# Shaping a nanobody against Erysipelothrix RecO

The target was RecO, a DNA repair protein from Erysipelothrix, possibly just one domain of it. The site combined the edge of a strand, neighbouring loops and a largely hydrophobic helical surface.

Target sequence: MNNSDEGFVISTTPYREHDCMVHFLGKEYGLIRFVLPGYYKPKSKQGSLGLEFSQVRYRFNFQENRLNRILNGELIEGYLHQRTDLEWLMMMSLASEITVRTYDPSAHFYFYDHIALLFSSNNLMKAMIEFIVGIIKHQGFTPDISGCVVCGSQHINTFSIERGGYLCTMHSPAYVKDSKELLLAMKGLFIGAEIDAFLETIELTPVLERLVKYLEYHGDYRFNSWKLISGM

Starting nanobody: EVQLVESGGGLVQPGGSLRLSCAASGFTFIIYTMAWFRQAPGKEREFVAESKLFGITNYGASVVGRFTMSRDDSKNTVYLQMNSLRAEDTAVYYCAAALAGAGPDGFQYWGQGTLVTVSS

Predicted starting complex, target first:
């Protein structure tokens, strides 16, 4: 059997004395774990194949329901310039964790295409926001942005994570008010409007934070990478 | 320009504990994966522990549960707390640095090493 796939190295962890376990997002085979033999050995020919957040081609003998081993491969793109940028590293760590936790084979090309975009993007925050929005929709947690979720009022004060949508002043918690920019971003993102130009005019950190917390709450996730990023 | 300086090695009895330190300078510490490797006489260098971006840590199978790596970004220093030491832990321990996400051959900076001897 002679299997080959190209894709992205999402994460690596030590395995046994000299090996590592690789989470790989393959174009053809999807999200799959491999043993990379001899990764930690001196002068290993396998060392470049375990570079986290890289694009590789792997060759292997695929066995369903078994732990597969990488036979050989090539590094396609290492993103070496990007690795000197803390924001890039932060976003890759977050995207990788979200991918592992939320991956659904029925949405494989959504994950593959967004990871490919993220790894090479010039606007990491926007790319990450778009990635998370689609995951929220796919999992069935699309927020209600048509009006206040309690009463239908069009006089919107907050975007509520717990309530899954907008709240008016009367139904908002005391002392809570969201910016108009955040509220407009949430509406535009979830109705599928073309808002790229608007997103370029606002601070995206509050938008990303709200989306990550929304996904965590409704999907019952806890993203360790986000905890570390937000504590910075 | 880049320097990694290990300290804290010494002689210790089996079952004992020892804490190693590695002070780093000459690079943007937070974006580097920091790691400990060790080499016993006559053996190949062995992975011990690594601290990836944001303090995410991984351990070699022979030390998991006994060793704890930590990282102080404000002091550009990593530590290796070694508990329940065994004779087979006797080695020269090396601190190493690689730009985040680089593979093991990408550990381009290495310290001089500090000797740990576990002997009754």
């Amino acid at each position: 059997m002679n299997n080959s796939d190209e894709g992205f190295v999402i994460s690596t962890t030590p395995y046994r004395e000299h090996d590592c376990m690789v989470h790989f997002l393959g174009k053809e085979y999807g999200l799959i774990r491999f043993v990379l033999p001899g990764y930690y050995k001196p002068k290993s020919k396998q060392g470049s194949l375990g570079l986290e957040f890289s694009q590789v081609r792997y060759r292997f003998n695929f066995q369903e329901n078994r732990l597969n081993r990488i036979l050989n491969g090539e590094l396609i793109e290492g993103y070496l310039h990007q690795r000197t940028d803390l924001e890039w590293l932060m976003m890759m760590s977050l995207a990788s964790e979200i991918t592992v936790r939320t991956y659904d084979p029925s949405a494989h090309f959504y994950f593959y295409d967004h990871i490919a975009l993220l790894f090479s993007s010039n606007n990491l925050m926007k790319a990450m926001i778009e990635f998370i929005v689609g995951i929220i929709k796919h999992q069935g947690f699309t927020p209600d942005i048509s009006g206040c979720v309690v009463c239908g009022s069009q006089h919107i004060n907050t975007f509520s994570i717990e309530r899954g949508g907008y709240l008016c002043t009367m139904h908002s918690p005391a002392y809570v008010k969201d910016s108009k920019e955040l509220l407009l971003a949430m509406k535009g993102l979830f109705i599928g409007a073309e808002i790229d130009a608007f997103l370029e005019t606002i601070e995206l950190t509050p938008v990303l934070e709200r989306l990550v917390k929304y996904l965590e709450y409704h999907g019952d996730y806890r993203f360790n990478s986000w905890k570390l990023i937000s504590g910075m | 320009e880049v320097q990694l300086v290990e300290s804290g090695g010494g002689l210790v009895q089996p079952g004992g504990s020892l804490r190693l330190s590695c002070a780093a300078s000459g690079f943007t510490f937070i974006i580097y994966t920091m790691a400990w490797f060790r080499q016993a006489p006559g053996k190949e260098r062995e992975f011990v522990a690594e601290s990836k971006l944001f303090g995410i840590t991984n351990y070699g199978a022979s030390v998991v549960g006994r060793f704890t790596m930590s990282r102080d970004d404000s002091k550009n220093t990593v530590y290796l707390q070694m508990n329940s030491l065994r004779a087979e832990d006797t080695a020269v321990y090396y601190c190493a640095a690689a730009l985040a996400g680089a593979g093991p051959d990408g550990f381009q900076y290495w310290g001089q090493g500090t000797l740990v001897t576990v002997s009754s």

Numbering runs sequentially along each chain, without an antibody scheme. All structures and binding effects here were computed, not measured.

## CDR2 and CDR3 against the strand and helices

The first round, K52H in CDR2, probably gave a worse binder. The lysine had formed a salt bridge with target E52 and hydrogen-bonded to the backbone of target T12. The variant could not be placed reliably, but histidine, shorter and mostly uncharged, seemed ill suited to either job.

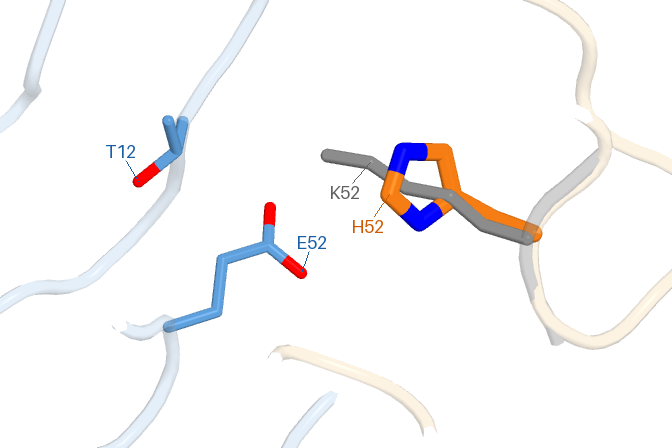
K52H beside target T12 and E52, with the old side chain gray, the new one orange and target residues blue. Here and below, any dashes link polar atoms that lie close in one sampled model; a bond that most other predictions lack is treated as absent in the text.

Against the starting design, F54R/G101R was predicted to be a far weaker binder. In CDR2, F54 had lain against target L86, M90, L228, I229 and M232, while G101 in CDR3 shared a backbone hydrogen bond with target E52. No dependable pose emerged. Burying a charge among hydrophobic residues is costly, though the two mutations could not be separated.

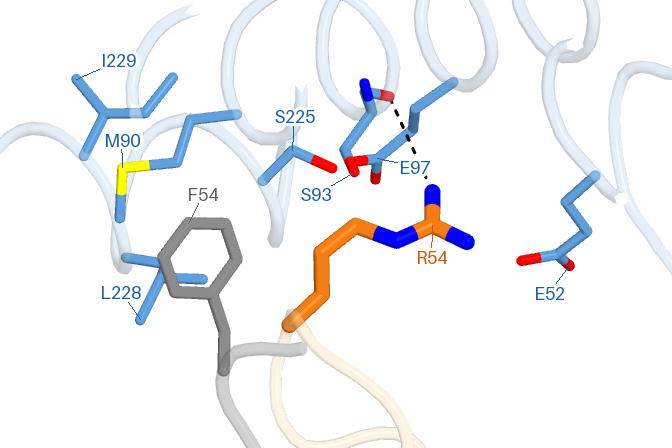
F54R near target M90, S93, L228 and I229.

L99G in CDR3 left predicted affinity about unchanged. The leucine's contact with target R83 disappeared, while binder F37 and F107 picked up target Y40, so either it mattered little or the new contacts compensated.

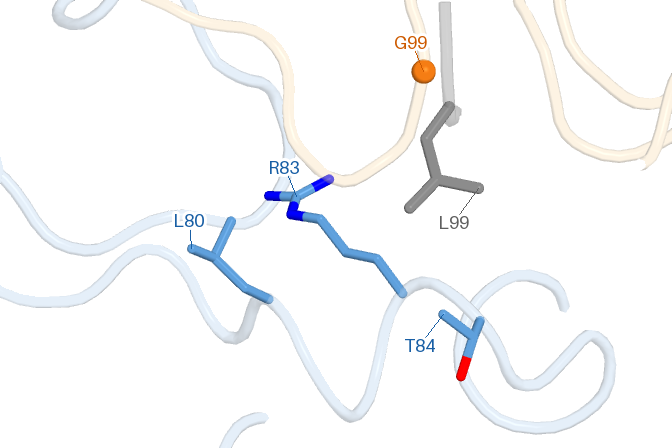
L99G near target L80, R83 and T84.

Another CDR3 mutation pair, G101R/G103S, was probably neutral. R101 traded the backbone bond with target E52 for a hydrogen bond to target Y39, and S103 made no lasting contact. Since arginine could be accommodated here, F54R became the likelier cause of the earlier loss.

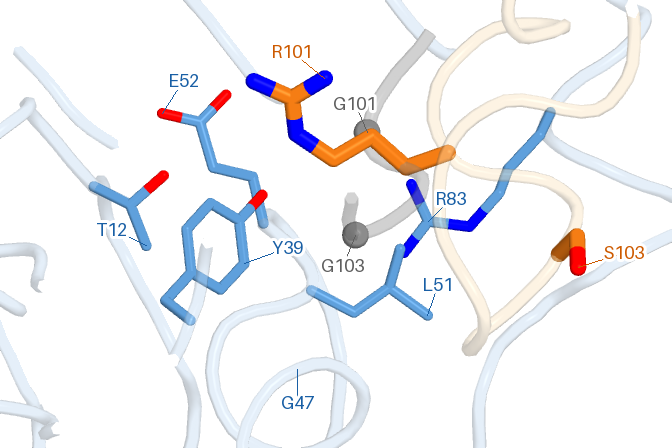
G101R/G103S near target Y39, G47, L51 and E52.

Compared with the start, still the best design so far, I56V probably bound equally well. The shorter CDR2 side chain no longer reached target L228, suggesting that this contact was dispensable.

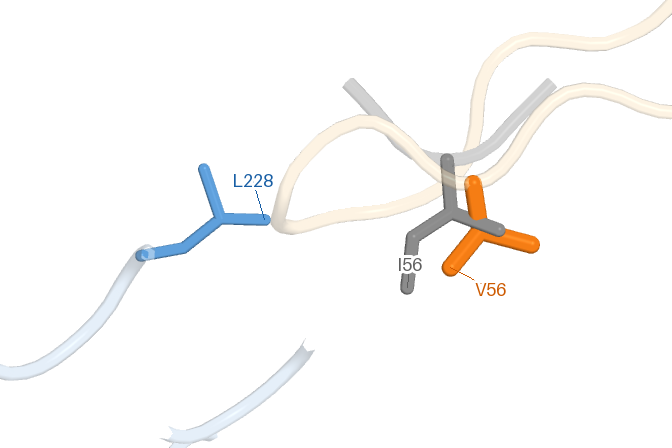
I56V beside target L228.

L99Y/P104K lowered predicted affinity. In the parent, L99 had touched target R83, and P104, further along CDR3, had rested against target Y39, Y40 and G47. The variant's pose was uncertain, and neither mutation could be singled out.

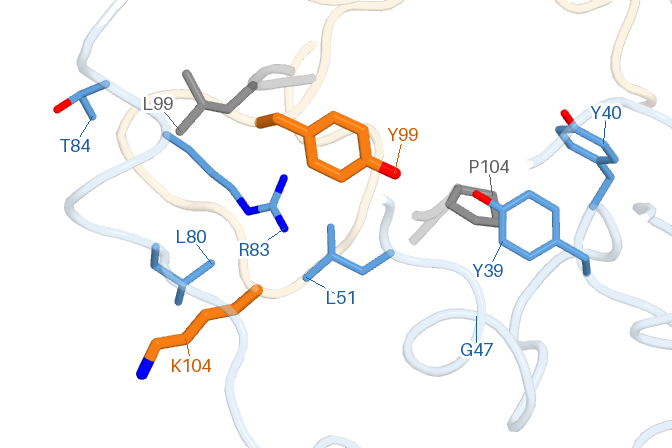
L99Y/P104K laid onto the earlier design's pose, near target Y39, Y40 and R83.

## The hydrophobic helical surface

Back in CDR2, L53F probably made a better binder. The phenylalanine kept leucine's contacts with target L86 and L89 and extended to M90, while binder F54 gained target S93. The larger ring plausibly covered more of this nonpolar surface. L53F was carried forward.

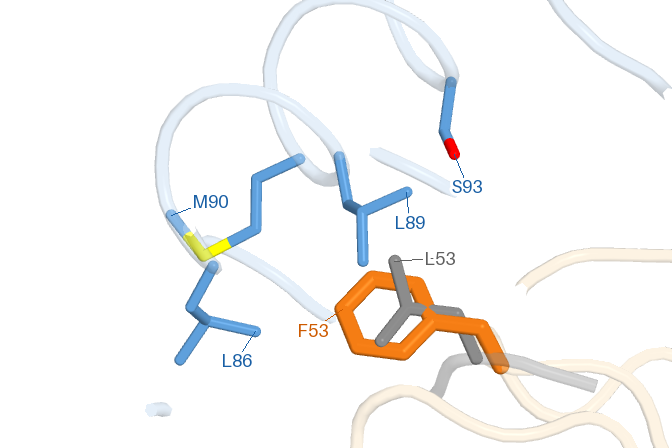
L53F against target L86, L89, M90 and S93.

Relative to that new best design, F54L was predicted to bind about as well. Leucine held on to target L228 and I229 but gave up M90, S93 and S225, so an aromatic ring did not appear essential.

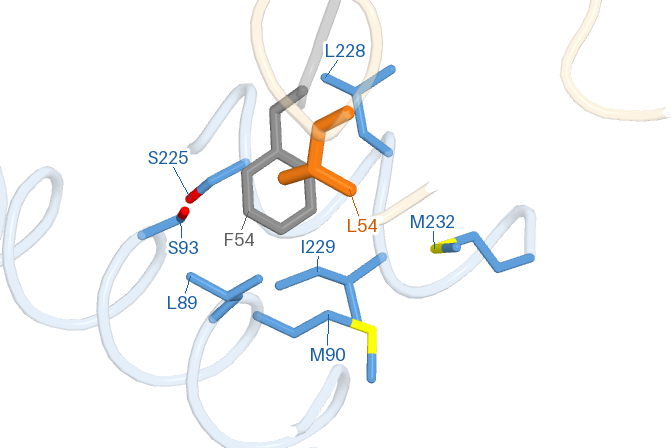
F54L near target M90, L228 and I229.

L99W had little effect on modelled affinity. The side chain's contact moved from target R83 to T84. With both glycine and tryptophan tolerated, this CDR3 position seemed to contribute little.

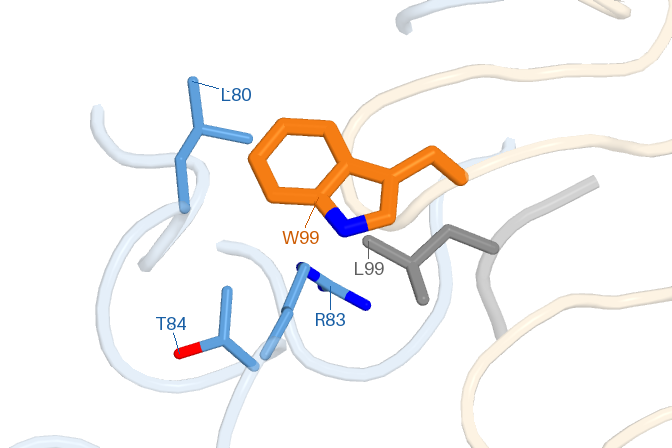
L99W near target R83 and T84.

The CDR2 mutation F54Y was probably neutral too. Tyrosine left target M90, L228 and I229, hydrogen-bonded to target E52 and leaned on the target's F53 and S93. The polar bond may have offset the lost hydrophobic packing.

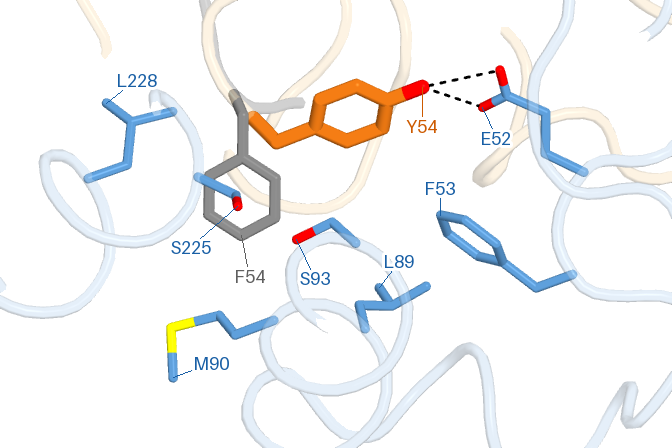
F54Y near target E52, F53, M90 and S93.

## The strand edge and Y40

Versus the best design so far, K52R was probably the weaker binder. Arginine kept the salt bridge to target E52 and the bond to the T12 backbone, and even added another to T12, but no longer packed against E52. Taken with the histidine result, this suggested that lysine's shape mattered as well as its charge.

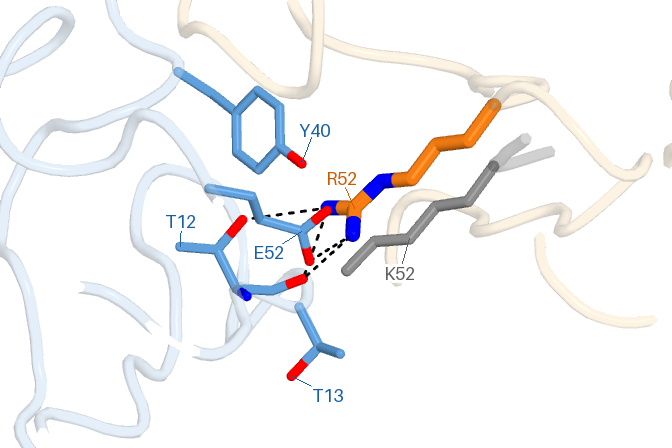
K52R near target T12 and E52.

N58R, also in CDR2, reduced predicted affinity. Arginine touched target T13 as well as asparagine's partner, P14, and binder G103 and D105 gained hydrogen bonds to target Y39 and K43, respectively. These contacts did not explain the drop.

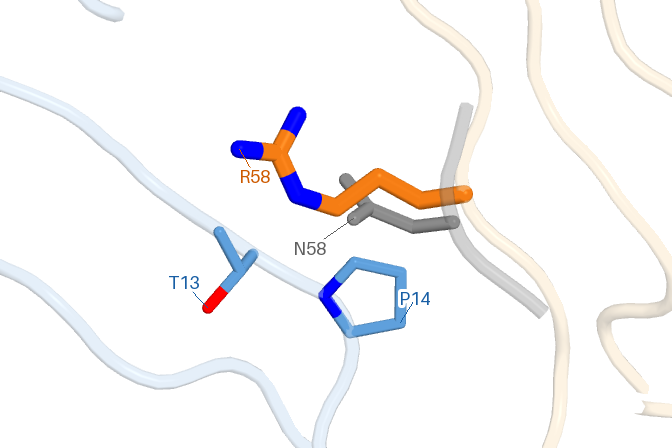
N58R beside target T13 and P14.

At the base of CDR2, E50M probably gave a worse binder. The glutamate had hydrogen-bonded to target Y40, a role that methionine fills poorly. That may have been the cause, although the variant's placement was too uncertain to check.

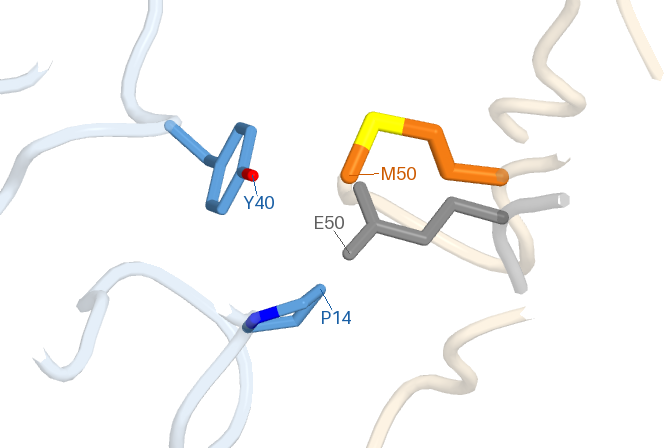
E50M near target P14 and Y40.

## CDR3 and the target loop from Y39 to E52

Against the best design so far, T57A/P104G was predicted to be a far stronger binder. Position 57 in CDR2 had no persistent contact before or after, and position 104 only grazed the target. Elsewhere, binder I56 met target L228, and the G103 backbone bonded to target Y39. Replacing proline may have let CDR3 settle differently, but neither mutation was tested alone, and the same G103 bond had not rescued N58R. Both mutations were kept.

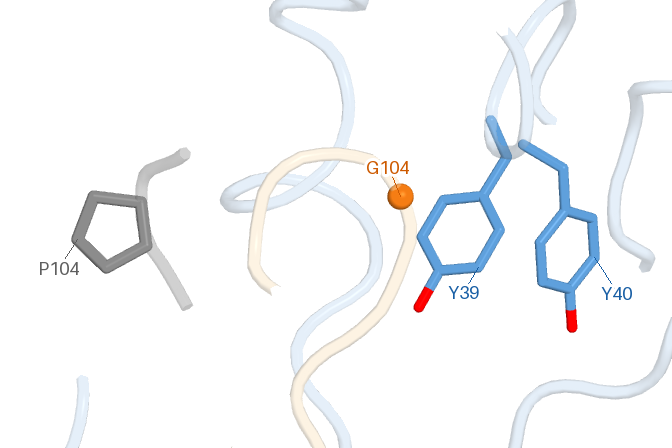
P104G near target Y39 and Y40, with the old binder laid onto the new pose.

A100L in CDR3 lowered predicted affinity. Alanine had touched target L89 and bonded through its backbone to R83. Leucine contacted target L80 instead, and the neighbouring backbone bond between binder G101 and target E52 was lost as well. The extra bulk probably displaced this stretch of the loop.

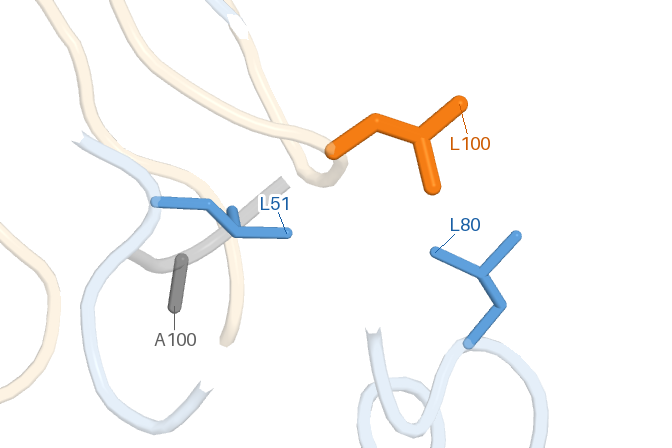
A100L near target L51 and L80, with the old binder laid onto the new pose.

Two residues along, A102W probably gave a better binder. Alanine had only brushed target Y39 and L51, whereas tryptophan lay against G47, S48 and L51. Binder D105 also gained hydrogen bonds to the backbone of target Y39, S44 and K45. The broad ring seemed to fill unused space and help seat CDR3, and A102W was carried forward.

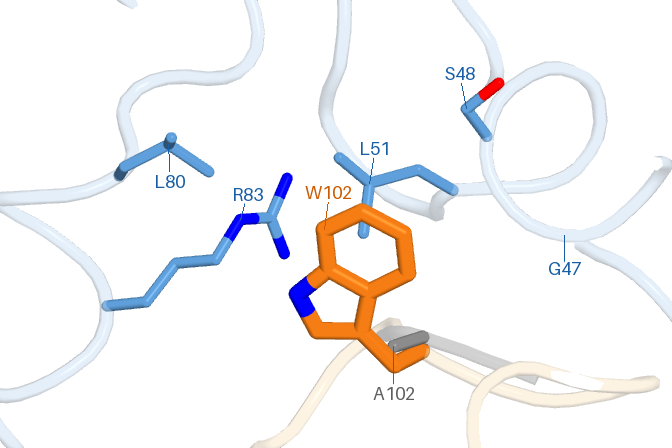
A102W against target G47, S48 and L51.

Compared with that design, D105E was predicted to bind far more weakly. The aspartate side chain had bonded to the backbone of target S44, K45 and G47, and its own backbone to that of Y39. Glutamate replaced all this with a bond to the K43 backbone, and binder W102 lost target G47. With the charge unchanged, the extra methylene probably put the carboxylate out of register with the loop.

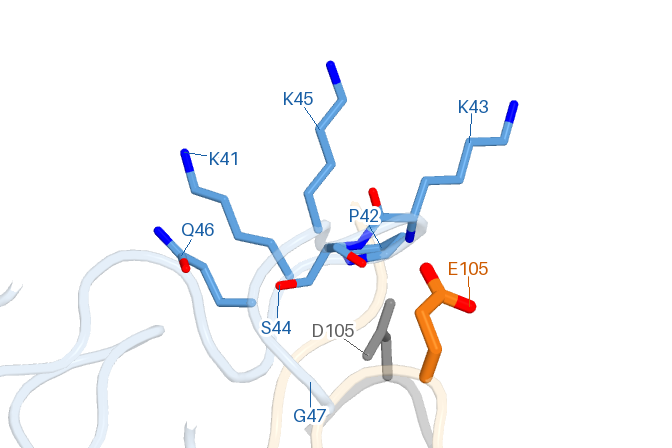
D105E beside the target stretch from K41 to G47.

## What RecO wants from a binder

The best design overall carried L53F, T57A, A102W and P104G. It was predicted to bind far better than the start, with a confidently modelled interface.

Final sequence: EVQLVESGGGLVQPGGSLRLSCAASGFTFIIYTMAWFRQAPGKEREFVAESKFFGIANYGASVVGRFTMSRDDSKNTVYLQMNSLRAEDTAVYYCAAALAGWGGDGFQYWGQGTLVTVSS

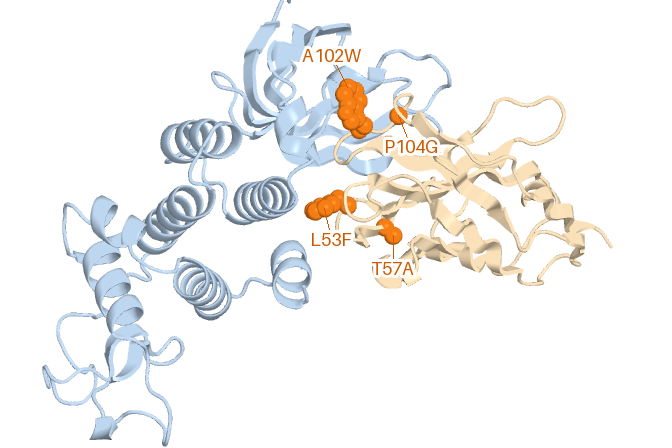
The final complex, with the target pale blue, the binder pale orange and side chains that differ from the start as orange spheres.

On the helices, the predictions favored phenylalanine at binder position 53, covering target L86, L89 and M90. Beside it, position 54 accepted phenylalanine, leucine or tyrosine, while arginine was suspect. The polar anchors were best left as lysine at 52, for target E52 and T12, and glutamate at 50, for target Y40.

In CDR3, the models favored a small residue at 100, tryptophan at 102 against target G47, S48 and L51, and aspartate at 105 to gather the target loop's backbone. Glycine at 104 was supported only in combination with alanine at 57. Positions 56 and 99 were forgiving of the single mutations tried.

The predictions argued against arginine at 58, bulk at 100, and even conservative swaps at the anchors: K52R and D105E both kept their charge and still lost computed affinity.